The starting design was a 125-residue nanobody set against a type II toxin-antitoxin system toxin of the RelE/ParE family, from Planctomycetota.

Target sequence: MSLPVVLGPRAQADLRDAFTWYEQQQAGLGRRCLADIGVTFRHIGLFPQGYQQVEGDVRAAPTHRFPYRVYYRLLANEVYVLGVLPDRTDPRHHQRRLARD

Starting nanobody, numbered sequentially rather than by an antibody scheme: QVQLQESGGGLVQPGGSLRLSCAASGLLFIIYSIGWFRQAPGKEREFVAMIGGLTDTTDYADSVKGRFTISRDNGKNTVYLQMDSLKPEDTAVYYCAASNRLGGGNRRGESYYSWGQGTQVTVSS

Co-folded model of the target and the binder:
Amino acid sequence: MSLPVVLGPRAQADLRDAFTWYEQQQAGLGRRCLADIGVTFRHIGLFPQGYQQVEGDVRAAPTHRFPYRVYYRLLANEVYVLGVLPDRTDPRHHQRRLARD
Amino acid sequence: QVQLQESGGGLVQPGGSLRLSCAASGLLFIIYSIGWFRQAPGKEREFVAMIGGLTDTTDYADSVKGRFTISRDNGKNTVYLQMDSLKPEDTAVYYCAASNRLGGGNRRGESYYSWGQGTQVTVSS
Repeated sequence: MSLPVVLGPRAQADLRDAFTWYEQQQAGLGRRCLADIGVTFRHIGLFPQGYQQVEGDVRAAPTHRFPYRVYYRLLANEVYVLGVLPDRTDPRHHQRRLARD
Repeated sequence: QVQLQESGGGLVQPGGSLRLSCAASGLLFIIYSIGWFRQAPGKEREFVAMIGGLTDTTDYADSVKGRFTISRDNGKNTVYLQMDSLKPEDTAVYYCAASNRLGGGNRRGESYYSWGQGTQVTVSS
């Protein structure tokens, strides 16, 4: 049985940011991004110890189609998502650097 | 966080239909599990139906299966409870609630952290 996945307040804000960014690029893309992140959440709930610890008891799982990492803790009876952050190759990251140049 | 407002309650005859709405003023209604609960006078609040965050999985109390349908319109940031074949025992204040706990099976009120103010449904001749 999968563990429930609980979103912390930072993770909720991160999901809003991801949605907003991709929805601004193309209508409907934000929903696809959140669906992809949701697949990763389901995998974490099924295999909470299947992803590498990256700092202390925090684990990180990559998303599949969109360039994000899900950071979480495995608690006694739940997965607690701390954040959902973009990878270095995120177009948002590249755009910011180009705009500064 | 999510702020919730119920609407659509009213007086209806037995056998009638009513559609409740739960509107969210927060970002991304899609990421929350949304539940409907009801409370009749002198009774404890009871679970009615829920729709899961991200997955739209649904769950219903046995007393409403086949008569009530929960759905979500993420473009309008709204969850609907379509109530058909209403009975006098459906009379209650109906509350919507939101949870950051994803997935189905979330029937306990303690799992929900944000609650609306409620809308009265009265089924009477």

In CDR3, binder N100 and L102 made backbone hydrogen bonds with L7 and V5 of a target strand, while R101 lay against target P4 and V6 and formed a salt bridge with E78. The other loops met the target's helices: binder L28, I31 and L54 touched target F19, L15 and F41 respectively, and Y32 hydrogen-bonded to target Q12. All structures and outcomes described here are computational predictions, untested by experiment. Each variant was made from, and compared with, the best design up to that point, termed the reference.

The first mutation, T55V, replaced a CDR2 threonine that only grazed target R42. Modeling suggested that the binder gained affinity, and this variant became the reference. V55 rested against target F41. Exchanging a hydroxyl for a methyl group preserves the side chain's shape, and probably suited this aromatic neighbor better.

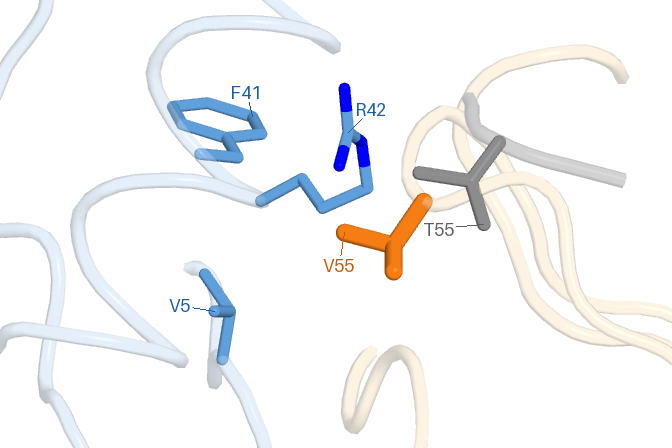
T55V beside target V5, F41 and R42, with the old binder laid onto the new pose; in close-ups, old side chains are gray, new ones orange and target residues blue. Only one of the repeated predictions is pictured each time, with dashes for its possible hydrogen bonds; the description keeps to bonds found in a majority of the models.

I30R/L54V/R101P/G104S spanned all three loops. L54 had touched target L15, L34 and F41, R101 had held the salt bridge, G104 had brushed target P4, and I30 had lacked a stable partner. On this prediction, binding would be much weaker, and no reliable pose emerged. Proline may have distorted the paired CDR3 backbone, although its effect was not isolated.

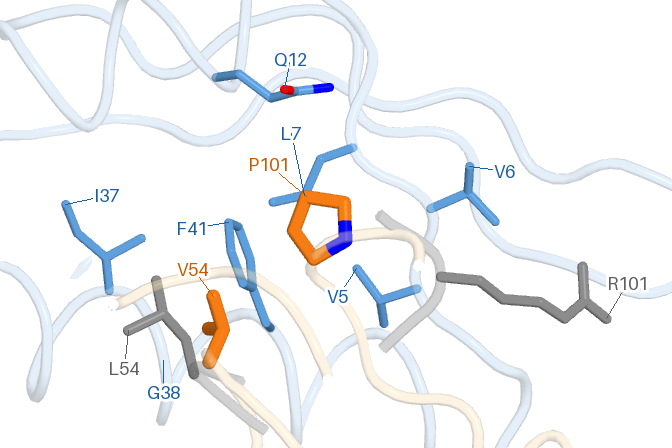
R101P and L54V, laid onto the reference pose, near target V5, V6, L7, Q12 and F41.

L27N/L28E/I30Y/Y32W remodeled CDR1, where L27 and L28 touched target R16, L28 also met F19, Y32 bonded to Q12, and I30 was unengaged. Engagement with the target was predicted to be severely impaired. E28 gained a salt bridge to target R16 and Y30 a hydrogen bond to R31, while N27 met F19 and W32 touched Q12 without bonding to it. The new polar pairs perhaps could not repay the loss of nonpolar leucine surface.

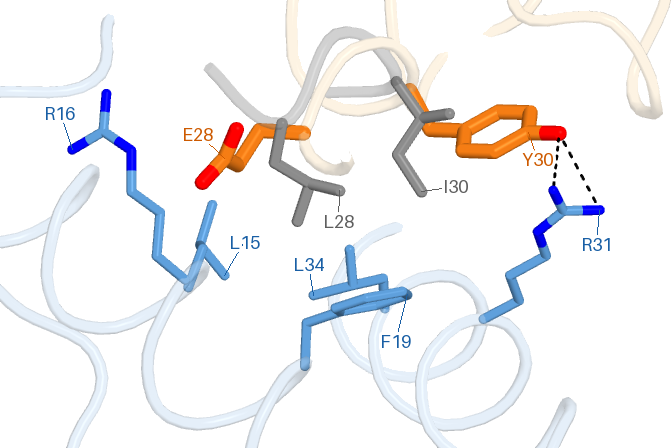
L28E and I30Y with target L15, R16, F19, R31 and L34.

L102V shortened a side chain lying among target V5, L7 and F41. The computed outcome was a large loss against the reference, and the binder could not be placed with confidence. In this background, leucine's extra reach seemed necessary to anchor CDR3.

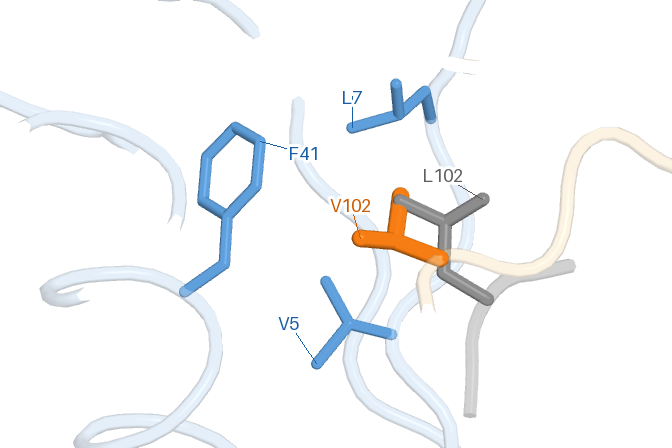
L102V with target V5, L7 and F41.

L28E/I31P/N100P/L102V altered both strand-pairing residues, along with CDR1 contacts to target L15, R16 and F19. The combination was a major predicted setback, with no dependable pose. Proline lacks the amide hydrogen used in strand pairing, but L102V alone had already produced a similar result.

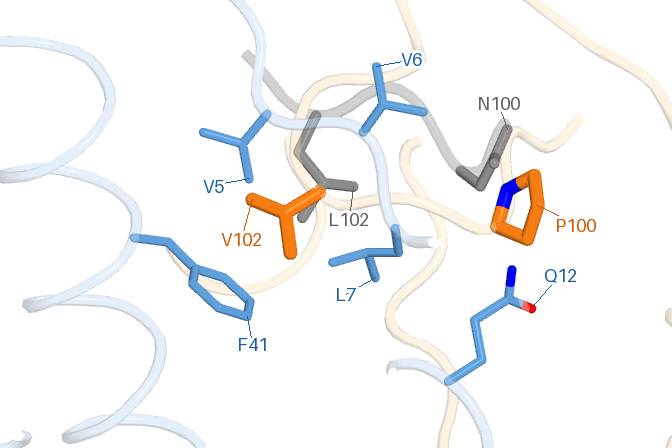
L102V and N100P, laid onto the reference pose, near target V5, V6, L7, Q12 and F41.

L28I/S99T/N100H/R101L changed the unengaged S99 and the partners of target R16 and F19 (L28), L7 (N100) and E78 (R101). The variant fell far below the reference in predicted binding, and its placement was uncertain. Losing the asparagine's hydrogen bond to the target backbone, the arginine's charge, or both could have contributed.

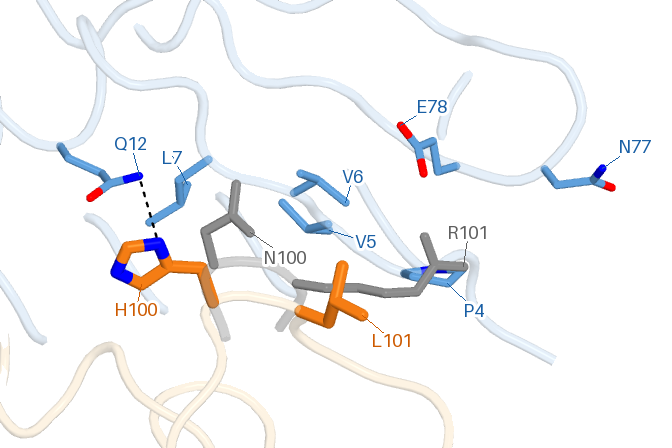
N100H and R101L with target P4, V5, V6, L7, Q12, N77 and E78.

S99N/N100H/R101L/G103R replaced the same partners of target L7 and E78, this time with two flanking residues that made no lasting contact. Modeling suggested a sharp drop in affinity and again gave no trustworthy pose. Suspicion fell on the shared N100H/R101L pair, though neither mutation was tried alone.

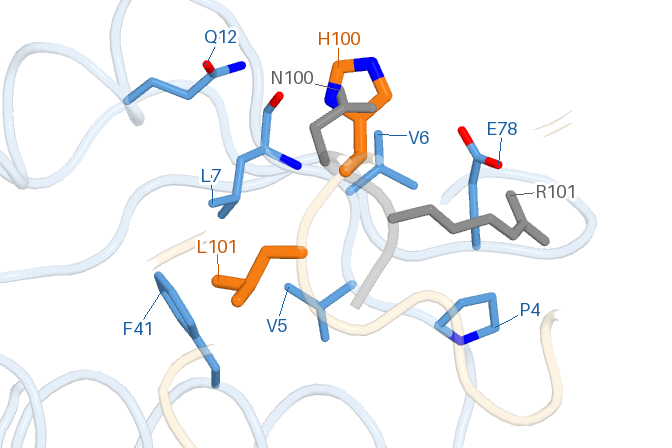
R101L and N100H, laid onto the reference pose, near target P4, V6, L7 and E78.

In I31M/L54I/L102V/S111N, the first three positions had covered a nonpolar patch comprising target V5, L7, L15, L34 and F41, whereas S111 had no regular contact. Binding was predicted to be far weaker. M31 reached beyond target L15 to L34, G38 and F41, but I54 touched only G38 and V102 missed F41. Binder L28 gained target Q12 and L15 as Y32 lost Q12. The longer methionine apparently could not offset the poorer fit nearby.

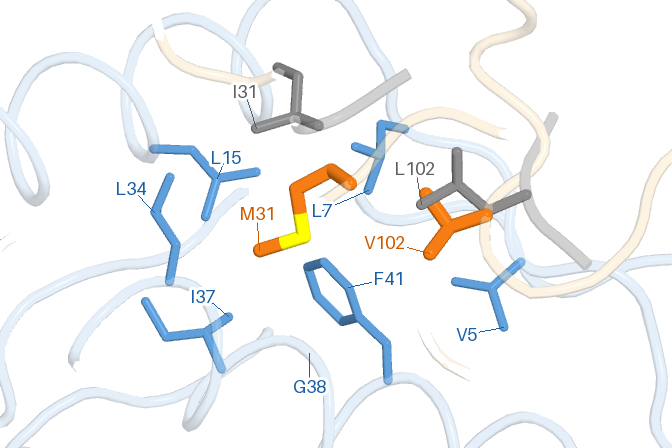
I31M and L102V with target V5, L7, L15, L34, I37, G38 and F41.

L28P/L102V/G103I/Y113I combined changes to L28, against target R16 and F19, and L102, against V5, L7 and F41, with changes at two unengaged positions. Engagement was predicted to be enhanced, and all four mutations entered the reference. P28 and V102 kept their predecessors' contacts, I113 grazed target Q12, and R101 lost its salt bridge. I103 added a backbone hydrogen bond to target V5 and side-chain contact with V5, F41 and R42. This extension of the strand pairing may explain why V102 was now accommodated, although the credit belongs to the set.

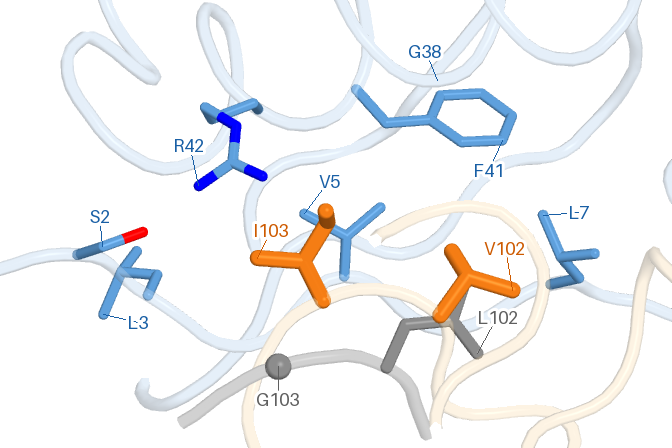
L102V and G103I with target S2, L3, V5, L7, G38, F41 and R42.

Y32L/S33T/L54V/S111N removed a tyrosine then bonded to target Q12 and R16 and shortened a leucine touching L34 and F41; neither serine had a stable partner. The computed outcome was a gain, and the set was carried forward. L32 lay against target Q12 and V54 kept F41, while T33 and N111 remained unengaged. New contacts arose from binder I31 to target R16, V55 to G38 and N100 to L7, suggesting that smaller side chains let the loops settle closer.

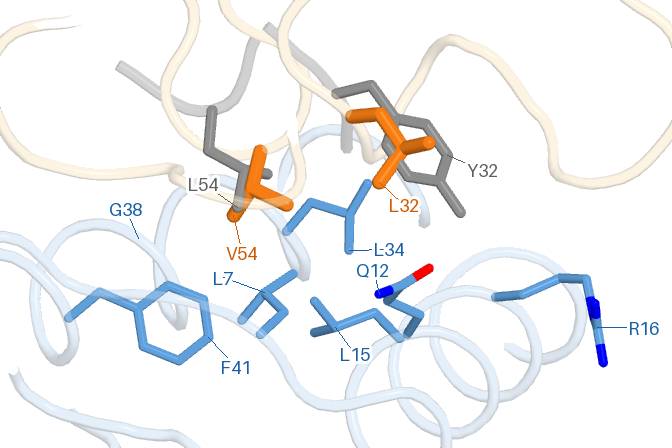
L54V and Y32L with target L7, Q12, L15, R16, L34, G38 and F41.

I30Q/G53F/V102L/I103V affected I30, by now against target F19, R31 and L34, G53, whose backbone bonded to R31, and the CDR3 pair covering V5, L7, F41 and R42. It was a predicted setback for binding. Q30 kept only target F19, and F53 scarcely reached R31. Both CDR3 backbone bonds survived, but the L102 side chain lost target V5, and V103 lost F41 and R42. Strand pairing evidently needed side-chain support.

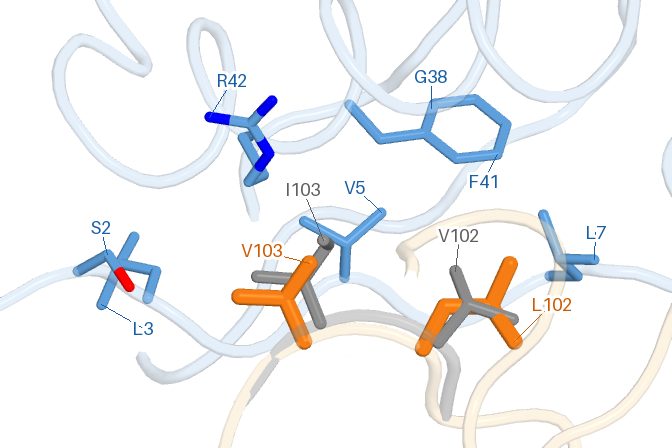
I103V and V102L with target S2, L3, V5, L7, G38, F41 and R42.

I30W/V54L/R101V/V102Y enlarged three residues facing the target surface around F19, L34 and F41, and shortened R101, which touched P4 and V6. In the model, this variant greatly underperformed the reference. L54 spread to target L15 and L34, and Y102 bonded to the G38 backbone, but W30 lost R31 and V101 barely met the strand. Binder V55 moved from target G38 to A35, N100 loosened against L7, and I103 left F41. The added bulk may have displaced these neighbors.

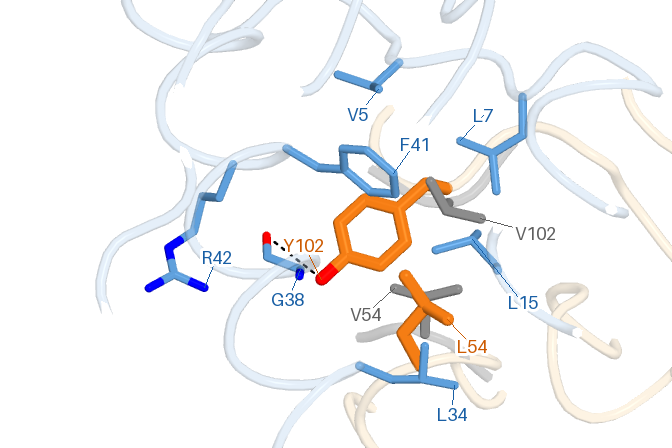
V102Y and V54L with target V5, L7, L15, L34, G38, F41 and R42.

L27F/I31L/L32V/R101H changed three CDR1 residues spanning target Q12, L15 and R16, plus the arginine over P4 and V6. Modeling suggested that the binder lost affinity. L31 added target L34, but F27 only skimmed R16, V32 disengaged, H101 kept just V6, and N100 fitted less closely against L7. Reduced coverage of the Q12 and R16 helix face was a plausible cause.

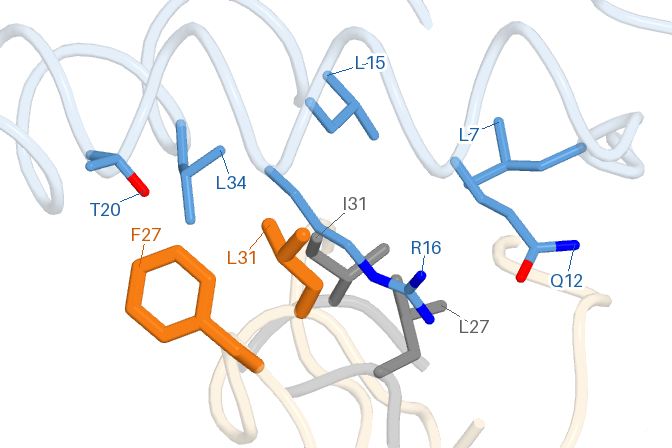
I31L and L27F with target L7, Q12, L15, R16, T20 and L34.

F29I/G52S/N106L/G109P involved only residues without persistent target contact. On this prediction, binding would be stronger, and the variant became the reference. The new residues also stayed off the target. Elsewhere, binder I31 gained target L34, V54 gained I37, and V55 formed a backbone hydrogen bond to R42, while L32, N100 and R101 lost close contact with Q12, L7 and P4 respectively. Direct contacts did not explain the gain, which may have reflected altered loop shape.

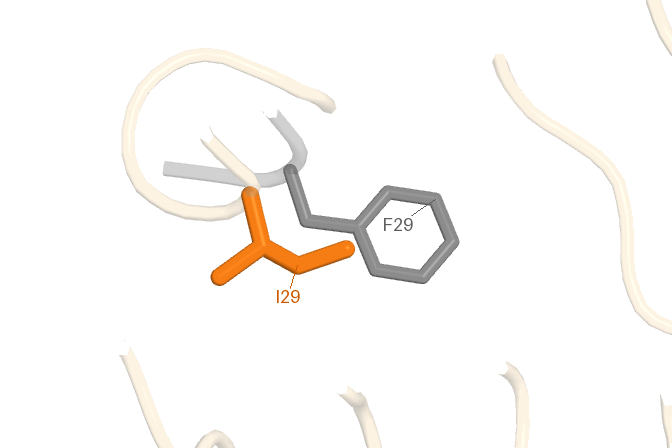
F29I, with no target residue close enough to be drawn.

P28L/V54L/V55T/V102L restored four starting residues, replacing partners of target R16 and F19 (P28), I37 and F41 (V54), G38 and R42 (V55), and V5, L7 and F41 (V102). Engagement was expected to be greatly impaired. L28 kept its position's contacts and L54 broadened its own, but T55 lost target R42 and the L102 side chain lost V5. Binder L27 and I31 withdrew from target R16, and L27 also from Q12. The longer leucines may have held the loops off the helices.

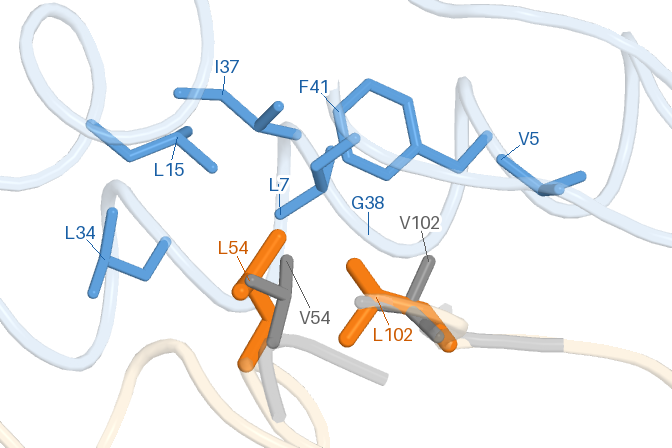
V54L and V102L with target V5, L7, L15, L34, I37, G38 and F41.

S99L/N100H/R101K/V102F rewrote the unengaged S99 and the segment paired with target V5 to L7, including R101, whose salt bridge to E78 had returned in this reference. The computed outcome was a heavy loss, with no credible pose. Retaining a positive charge was not enough; the loss of N100 or crowding by phenylalanine could have been responsible.

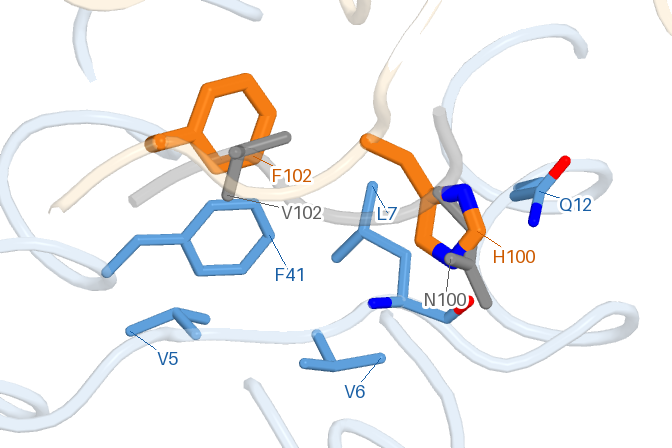
N100H and V102F with target V5, V6, L7, Q12 and F41.

P28L/V54L/V55T/I103D repeated three of the reversions facing the target helices and replaced the isoleucine against target V5, F41 and R42. It was a major predicted setback. D103 lost the backbone bond and merely brushed target P4 and V5, T55 disengaged, and L28 lost R16. L54 traded target I37 for L15 and L34, I31 lost L34, and R101 regained P4. Binder R72 also approached the like-charged target R31. Aspartate probably suited the largely nonpolar site poorly, though the reversions may have been costly in themselves.

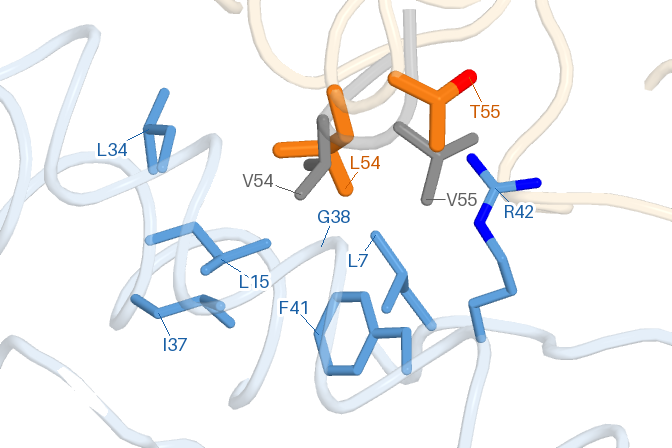
V54L and V55T with target L7, L15, L34, I37, G38, F41 and R42.

The best design overall was the reference established by F29I/G52S/N106L/G109P, which also carried T55V, L28P/L102V/G103I/Y113I and Y32L/S33T/L54V/S111N. Its interface was modeled with confidence, and its predicted binding far exceeded that of the start.

Final sequence: QVQLQESGGGLVQPGGSLRLSCAASGLPIIILTIGWFRQAPGKEREFVAMISGVVDTTDYADSVKGRFTISRDNGKNTVYLQMDSLKPEDTAVYYCAASNRVIGGLRRPENYISWGQGTQVTVSS

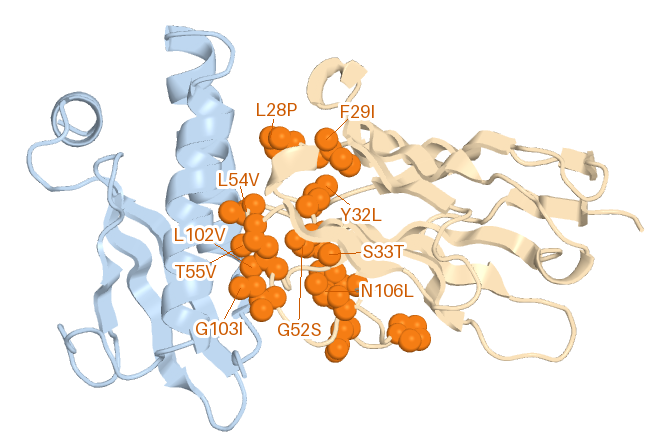
The whole final complex, with the target pale blue, the binder pale orange and side chains that differ from the start as orange spheres.

For this target, the predictions favored a CDR3 paired with the V5 to L7 strand. Binder N100 bonded to the target L7 backbone, R101 covered V6 and could reach E78, and the branched nonpolar V102 and I103 bonded to V5 while sharing F41. Valine at 102 was favored only in designs that also had isoleucine at 103. On the helices, compact nonpolar side chains were preferred: binder V54 and V55 against target I37, G38, F41 and R42, and L27, P28, I30 and I31 across Q12, L15, R16, F19, R31 and L34.

The predictions disfavored variants that replaced N100 or R101, introduced aromatic residues at 30 or 102, or put charged residues at 28, 30 or 103, although these changes always came with others. Extra contacts from one enlarged side chain did not ensure a gain. The better designs combined strand pairing with a close nonpolar fit across all three loops.